# Designing a minibinder against a bacterial DUF59 domain-containing protein

Target sequence: MSEEKKSDAQEITVETVREALRAVMDPELHLDVITLGLIESIDLEAEPVDVKMLLTTPFCPYGPWLVQQVKDVAEHACGRAVKVEVLPKQWSPEMMEDPSLLGFF

Starting minibinder: NVVEAAYRLFTKLFQEDGYSPLEMLRLSPRERRRIMEKYGFSEREVREALEYIREEYDFYRRHGGSYLALLRWQVERARRRR

Backbone model:
Amino acid sequence: MSEEKKSDAQEITVETVREALRAVMDPELHLDVITLGLIESIDLEAEPVDVKMLLTTPFCPYGPWLVQQVKDVAEHACGRAVKVEVLPKQWSPEMMEDPSLLGFF
Amino acid sequence: NVVEAAYRLFTKLFQEDGYSPLEMLRLSPRERRRIMEKYGFSEREVREALEYIREEYDFYRRHGGSYLALLRWQVERARRRR
């Protein structure tokens, strides 16, 4: 296990960053960005670290704030600069861990 | 299609230029031409994308600013298109 801890970047995995991102809550839906399925990918091999995410709708009044929160929390979790890219992809409830949390299905 | 154009336009304006949805709905003709040139959108694509975003905003406003209601409506519309 110690051989995986050569530097902050090498000690951090996609899973540890995803778990940290559970702290980022949608203020209207009261669910975190991981539960909502908004974090499509985290690329720790990129410089800066690349995070690809969705927003639930183009008219998301909290979009800028949410993106900044994702950036800030991911940077804190991995100790490296992070670039967040919002994908031109329509969110669907099937992307959630449990769509029934918002009454879908 | 219109939804793809809306998402492409939205993500470029939001991510690259920092526009809010309301600012996107108030773009001047000069700003629209700049966006078409910078990102390669046709006039039709910009018009259709902004109409889609306006429909979303109008729904949100009519329903008391309920984001969950807007989201349900968006999902229902997407499912009908499939």

All structures and binding effects described here are computed predictions, not experimental measurements.

## Candidate 1: Y67K

The calculation favors Y67K over the starting design. In binder helix 5, Tyr67 lies against target Glu28, Leu29, Thr57, Cys60 and Pro61 and hydrogen-bonds to Thr56. Lysine gives up Cys60 and Pro61 but adds a salt bridge to Glu28 and a hydrogen bond to Thr57. A flexible, positive side chain probably suits these acidic and hydroxyl-bearing loops. This candidate becomes the running best.

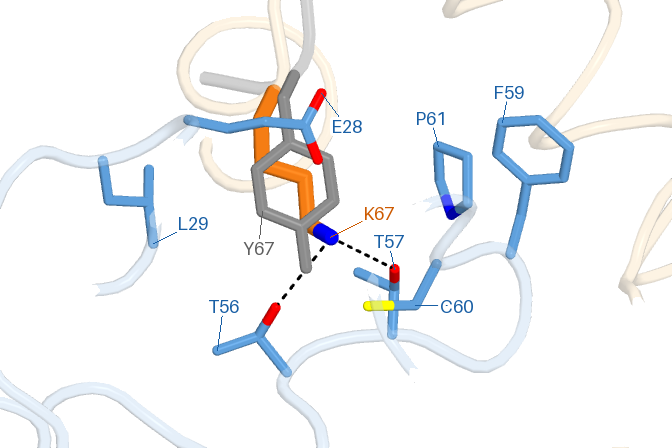
Y67K beside target Glu28, Leu29, Thr56 and Thr57, with the old side chain gray, the new one orange and target residues blue. Here and below, any dashes link polar atoms that lie close in one sampled model; the text goes by what most predictions agree on, which may be fewer bonds.

## Candidate 2: E56V

E56V is disfavored relative to the running best and is dropped. Glu56, in binder helix 4, rests on target Pro58 and Phe59 and hydrogen-bonds to the Phe59 backbone. Valine only touches Phe59, and binder Ile53 also loses Pro58. A short, branched side chain may cover this loop less well.

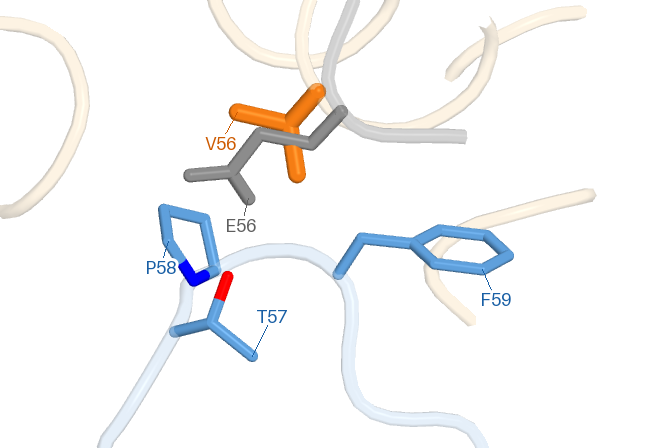
E56V near target Thr57, Pro58 and Phe59.

## Candidate 3: F14W/K67R

The calculation strongly disfavors F14W/K67R, so neither mutation stays. In binder helix 1, tryptophan meets the same target residues as Phe14: Leu55, Gly63, Pro64, Val67 and Val86. Arg67 forms salt bridges with target Asp26 and Glu28 but lacks lysine's hydrogen bonds to Thr56 and Thr57. Either those missing bonds or crowding by the larger ring could be responsible.

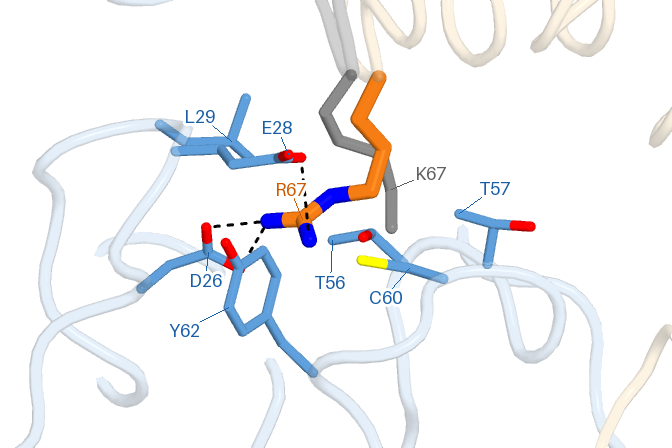
K67R among target Asp26, Glu28, Leu29, Thr56 and Thr57.

## Candidate 4: I53M/R72N

I53M/R72N is disfavored, leaving the running best unchanged. Ile53 in binder helix 4 sits against target Pro58 and Phe59, which methionine only grazes. In helix 5, the shorter Asn72 keeps target Phe104 but loses arginine's hydrogen bond to the Leu102 backbone. Both sites loosen, and their effects cannot be separated.

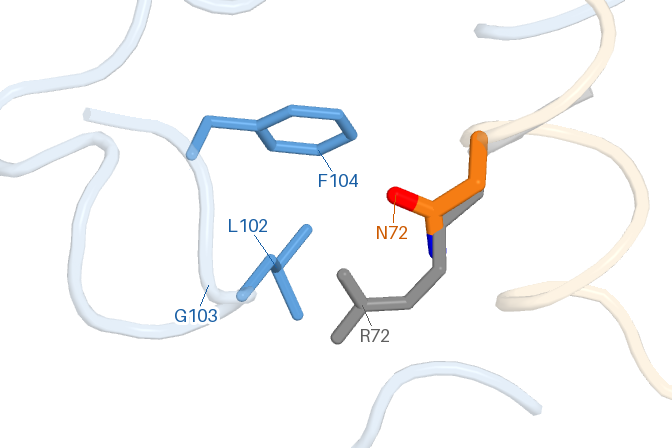
R72N beside target Leu102, Gly103 and Phe104.

## Candidate 5: Y7V/E56I

Y7V/E56I is disfavored by the calculation and set aside. Tyr7, in binder helix 1, spans target Pro58 and the Pro88–Gln90 loop and hydrogen-bonds to the Thr56 backbone. Valine retains only Pro88–Gln90, perhaps being too short to bridge the loops. Binder Ile56 keeps target Pro58 and Phe59 but lacks glutamate's hydrogen bond, so either mutation may contribute.

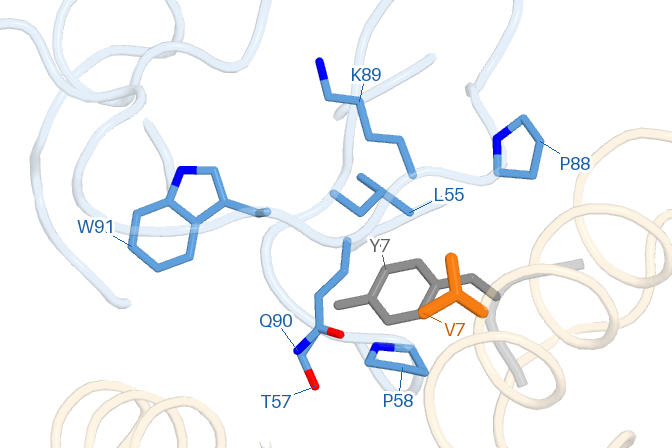
Y7V with target Pro58, Pro88, Lys89 and Gln90.

## Candidate 6: Q15H/L22W

The calculation disfavors Q15H/L22W, and both mutations are discarded. Gln15 in binder helix 1 lies along target strand residues Glu85 and Val86, hydrogen-bonding to the Val86 backbone. Histidine keeps the packing without the bond, possibly because its ring cannot match the amide's geometry. In helix 2, Trp22 touches target Phe59 as leucine does, and its share of the result is unknown.

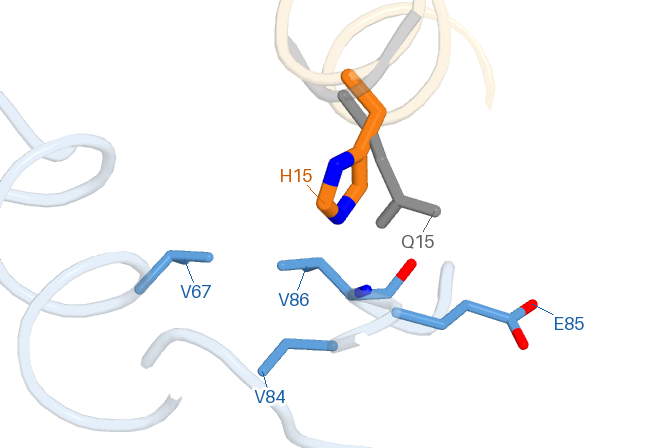
Q15H beside target Val84, Glu85 and Val86.

## Candidate 7: V3F/Y57N

V3F/Y57N is heavily disfavored and goes no further. Binder position 3, early in helix 1, still touches target Gln90, and position 57 in helix 4 still touches target Phe59. Elsewhere, binder Tyr7 loses its hydrogen bond while other polar contacts appear. Asparagine may offer Phe59 too little surface, but the contacts do not clearly explain so large a penalty.

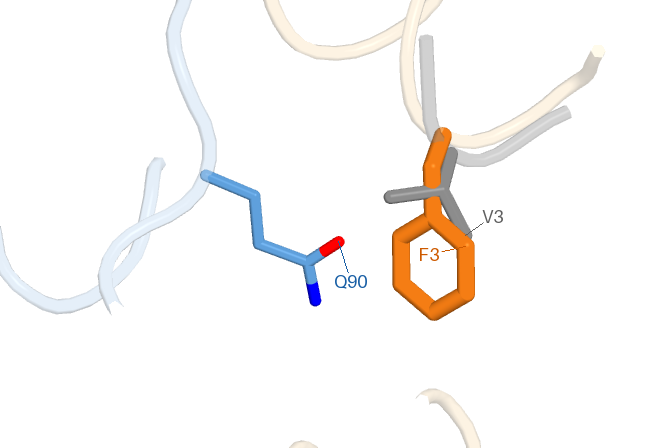
V3F next to target Gln90.

## Candidate 8: Q15N/Y57R

Q15N/Y57R is favored by the calculation and joins Y67K in the running best. Binder Asn15 preserves the packing on target Glu85 and Val86 and the backbone hydrogen bond that histidine lacks. Binder Arg57 stays on target Phe59, where its long chain and flat, charged tip plausibly suit an aromatic ring better than asparagine does. Binder Thr11 also gains target Leu87, and binder Tyr60 gains Pro61. Neither mutation can be credited alone.

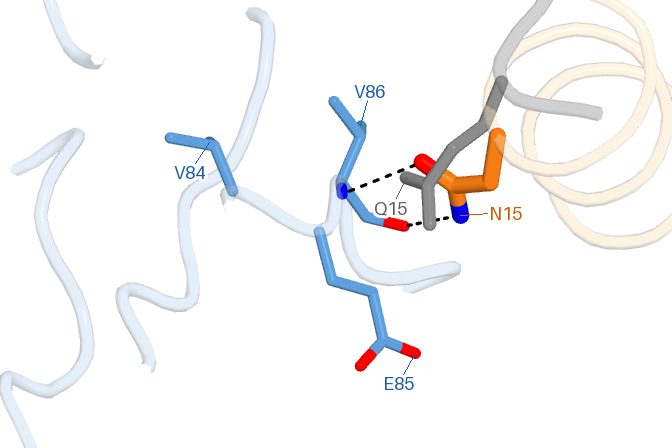
Q15N beside target Val84, Glu85 and Val86.

## Candidate 9: T11M/L70I

The calculation strongly disfavors T11M/L70I, which is rejected. In the running best, Thr11 of binder helix 1 nestles against target Val86, Leu87 and Pro88, while Leu70 of helix 5 touches target Thr57. The mutant has no reliably predicted binding arrangement, so its contacts cannot be read. Methionine might overfill its site, or isoleucine's branching might disturb helix 5.

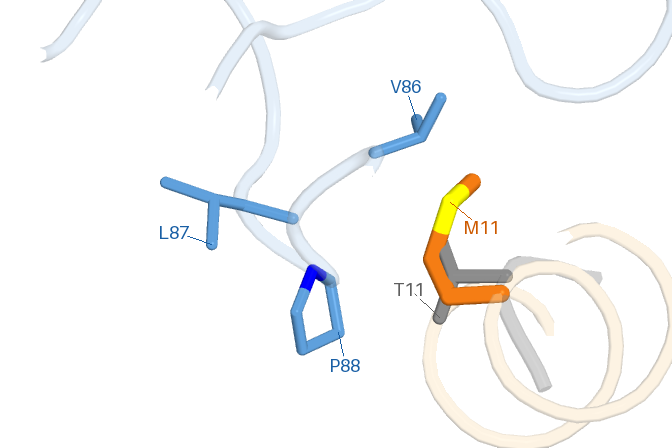
T11M with target Val86, Leu87 and Pro88.

## Candidate 10: Y52W

On its own, Y52W is sharply disfavored and is not kept. Both rings contact target Pro58 from binder helix 4. With tryptophan, however, binder Lys67 loses its hydrogen bond to target Thr57, and binder Gln74 loses its bond to the Thr56 backbone. The bulkier ring may shift how this loop sits, even though Lys67 gains a salt bridge to target Asp26.

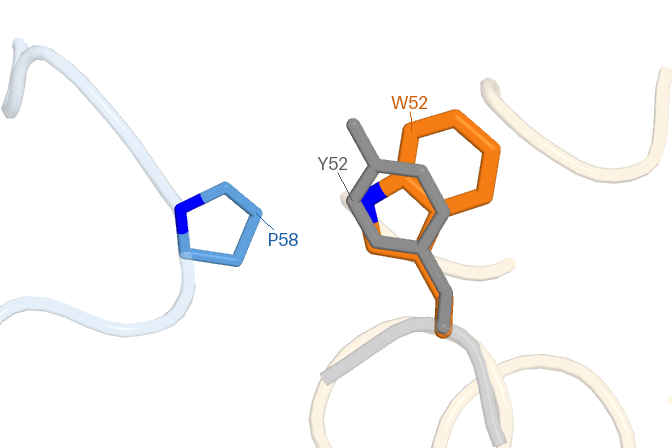
Y52W against target Pro58.

## Candidate 11: L68P

L68P is neither favored nor disfavored, so the running best stands. Leu68 in binder helix 5 touches target Leu29 and Leu102, whereas proline keeps only Leu29. The Leu102 contact seems dispensable. Proline usually disrupts helices, but may be tolerated here because it falls near the start of one.

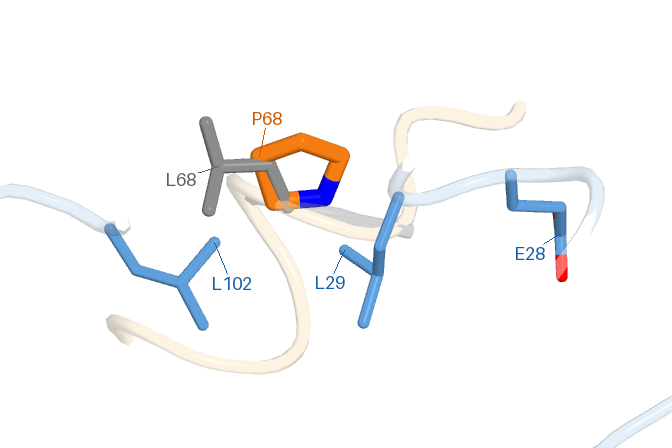
L68P near target Glu28, Leu29 and Leu102.

## Candidate 12: V3Q/P21Y

V3Q/P21Y is strongly disfavored by the calculation and is abandoned. Binder position 3 only brushes target Gln90 with either side chain. In helix 2, Tyr21 keeps proline's contacts with target Phe59 and Cys60 and adds Pro61. Around it, binder Leu22 loses Phe59, Tyr52 trades Pro58 for Phe59, and Tyr7 and Phe10 gain Phe59. This rearrangement suggests crowding at the loop, although V3Q may also contribute.

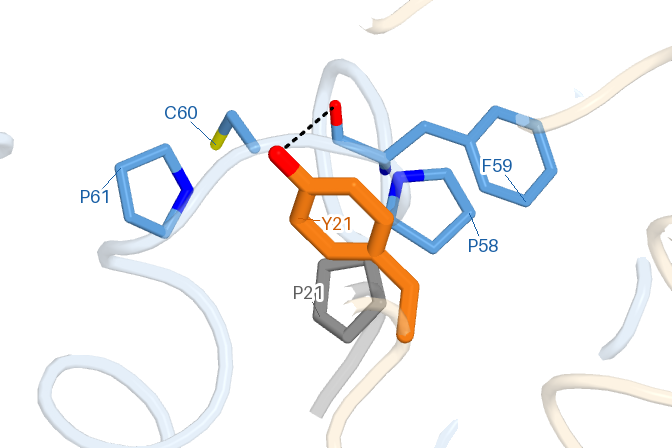
P21Y beside target Pro58, Phe59, Cys60 and Pro61.

## Candidate 13: E56A/L71Q

The calculation heavily disfavors E56A/L71Q, and neither mutation is retained. Binder Ala56 scarcely reaches target Phe59 and cannot make glutamate's hydrogen bond. Leu71 in helix 5 fits against target Leu29, Thr56 and Trp91; glutamine hydrogen-bonds to Thr56 but leaves the other two. The new polar contacts apparently fail to repay the packing lost across both sites.

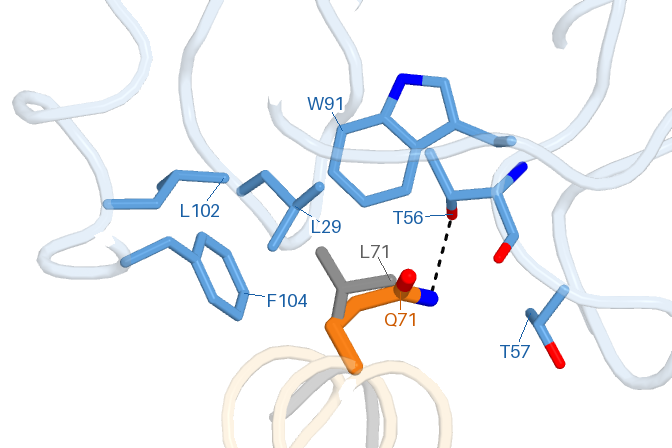
L71Q among target Leu29, Thr56 and Trp91.

## Candidate 14: R79E

R79E is disfavored, so arginine stays. Near the end of binder helix 5, Arg79 forms a salt bridge with target Glu94, while glutamate finds no lasting partner. The likely cost is replacing an attractive charge pair with two negative side chains.

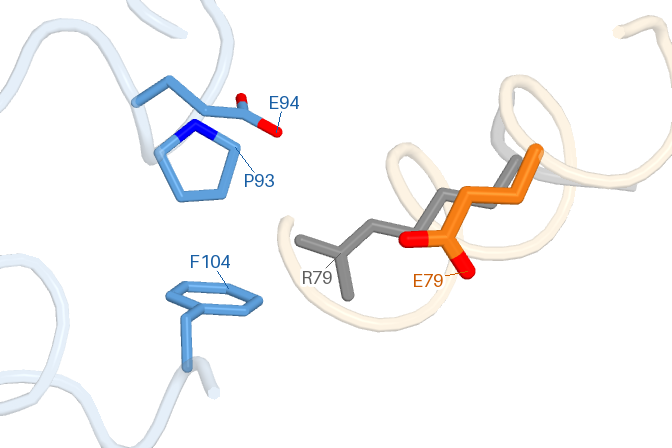
R79E near target Pro93, Glu94 and Phe104.

## Candidate 15: Y7L/P21S

The calculation favors Y7L/P21S, and both mutations enter the running best. Unlike valine, binder Leu7 spans target Pro58 and Pro88–Gln90 as tyrosine does, suggesting that reach matters more than aromaticity. Binder Ser21 stays against target Phe59 and hydrogen-bonds to the Cys60 backbone, something proline's side chain cannot do. Binder Ala6 also gains target Pro58 as Phe10 loses it. Either mutation, or both, could supply the improvement.

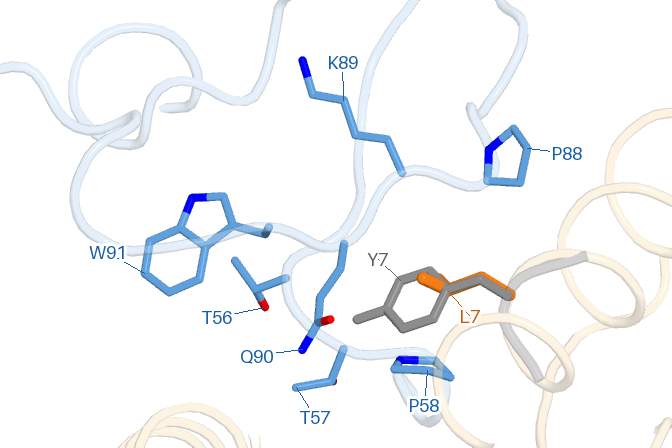
Y7L with target Pro58, Pro88, Lys89 and Gln90.

## Candidate 16: F14Y

F14Y leaves the calculated outcome essentially unchanged and is not adopted. Binder Tyr14 covers the same nonpolar target patch as phenylalanine: Pro64, Val67 and Val86. Its hydroxyl forms no hydrogen bond with the target, so the shared ring probably does the work.

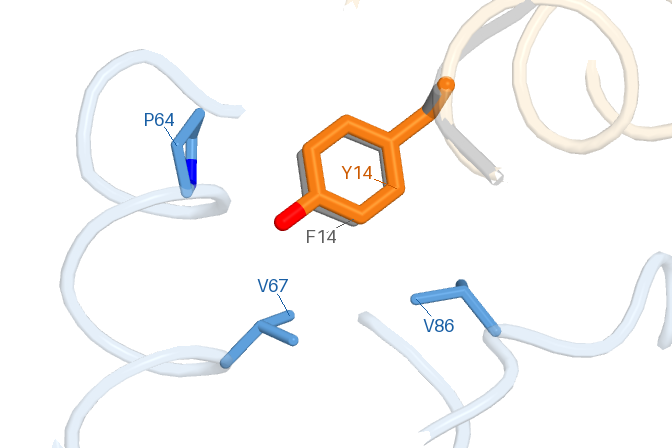
F14Y against target Pro64, Val67 and Val86.

## Candidate 17: T11A/R61E

The calculation shows no real preference for or against T11A/R61E, and the running best remains. Binder Ala11 keeps target Pro88 but loses Val86 and Leu87, while binder Asn15 picks up Val86. Position 61 in binder helix 4 has no persistent target contact with either charge. Position 11 thus appears to tolerate a smaller side chain.

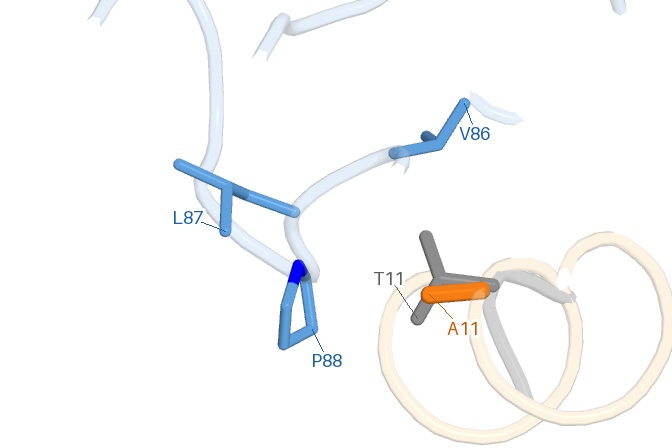
T11A with target Val86, Leu87 and Pro88.

## Candidate 18: L22E/E56L

L22E/E56L comes out about level in the calculation and is not carried forward. Binder Glu22 still touches target Phe59. Binder Leu56 keeps target Pro58 and Phe59 without glutamate's backbone hydrogen bond. Unless the mutations offset each other, that bond is dispensable, and leucine's reach may serve better than valine, isoleucine or alanine.

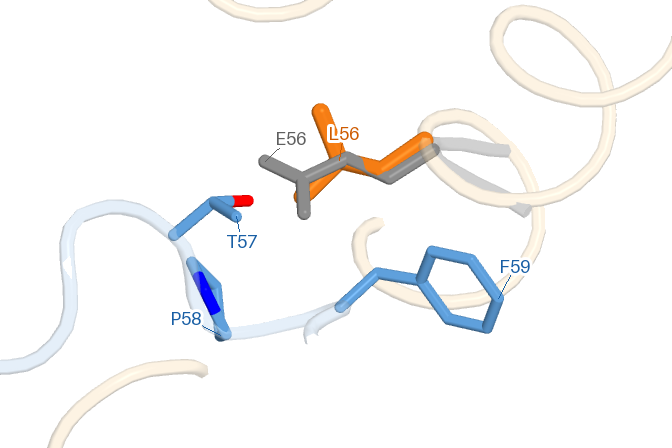
E56L near target Thr57, Pro58 and Phe59.

## What the predictions favor at this target

The overall best is candidate 15, carrying Y7L/Q15N/P21S/Y57R/Y67K. The calculation strongly favors it over the start and predicts its interface with confidence.

Final sequence: NVVEAALRLFTKLFNEDGYSSLEMLRLSPRERRRIMEKYGFSEREVREALEYIREERDFYRRHGGSKLALLRWQVERARRRR

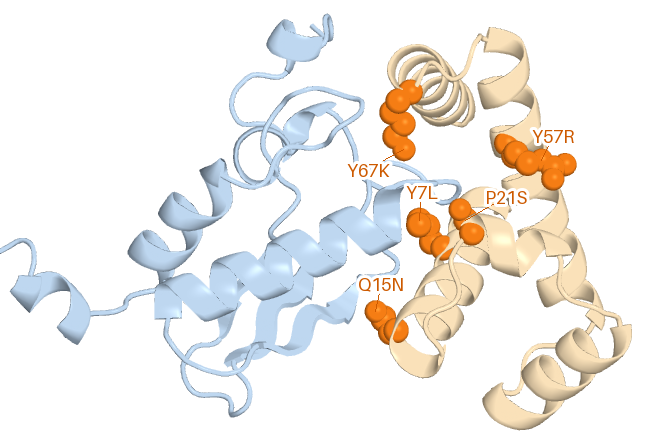
The final complex, with the target pale blue, the binder pale orange and side chains that differ from the start as orange spheres.

The predictions favor close packing around the target's Thr56–Pro61 loop. Binder Tyr52 meets Pro58, while Ile53, a side chain with enough reach at 56 (glutamate or leucine) and Arg57 surround Phe59. A small hydrogen-bonding residue at binder position 21 suits the target's Cys60 backbone.

Along binder helix 1, the favored pattern is leucine at 7 to bridge target Pro58 and Pro88–Gln90, a small residue at 11, phenylalanine or tyrosine at 14 against target Pro64, Val67 and Val86, and an amide at 15 for the Val86 backbone.

In helix 5, single mutations support lysine at 67 and arginine at 79. Lys67 hydrogen-bonds to target Thr56 and Thr57, though its Glu28 salt bridge is absent from the final model; Arg79 pairs with target Glu94. Binder Leu71 supplies nonpolar packing against target Leu29 and Trp91, and binder Arg72 and Gln74 bond to the target backbone at Leu102 and Thr56, respectively.

The clearest changes to avoid are tryptophan at binder position 52, valine at 56 and glutamate at 79. Paired mutations cast less certain doubt on extra bulk at 11, 14 and 21, short side chains at 7, 57 and 72, and a polar residue at 71. Added salt bridges or hydrogen bonds do not by themselves ensure better predicted binding.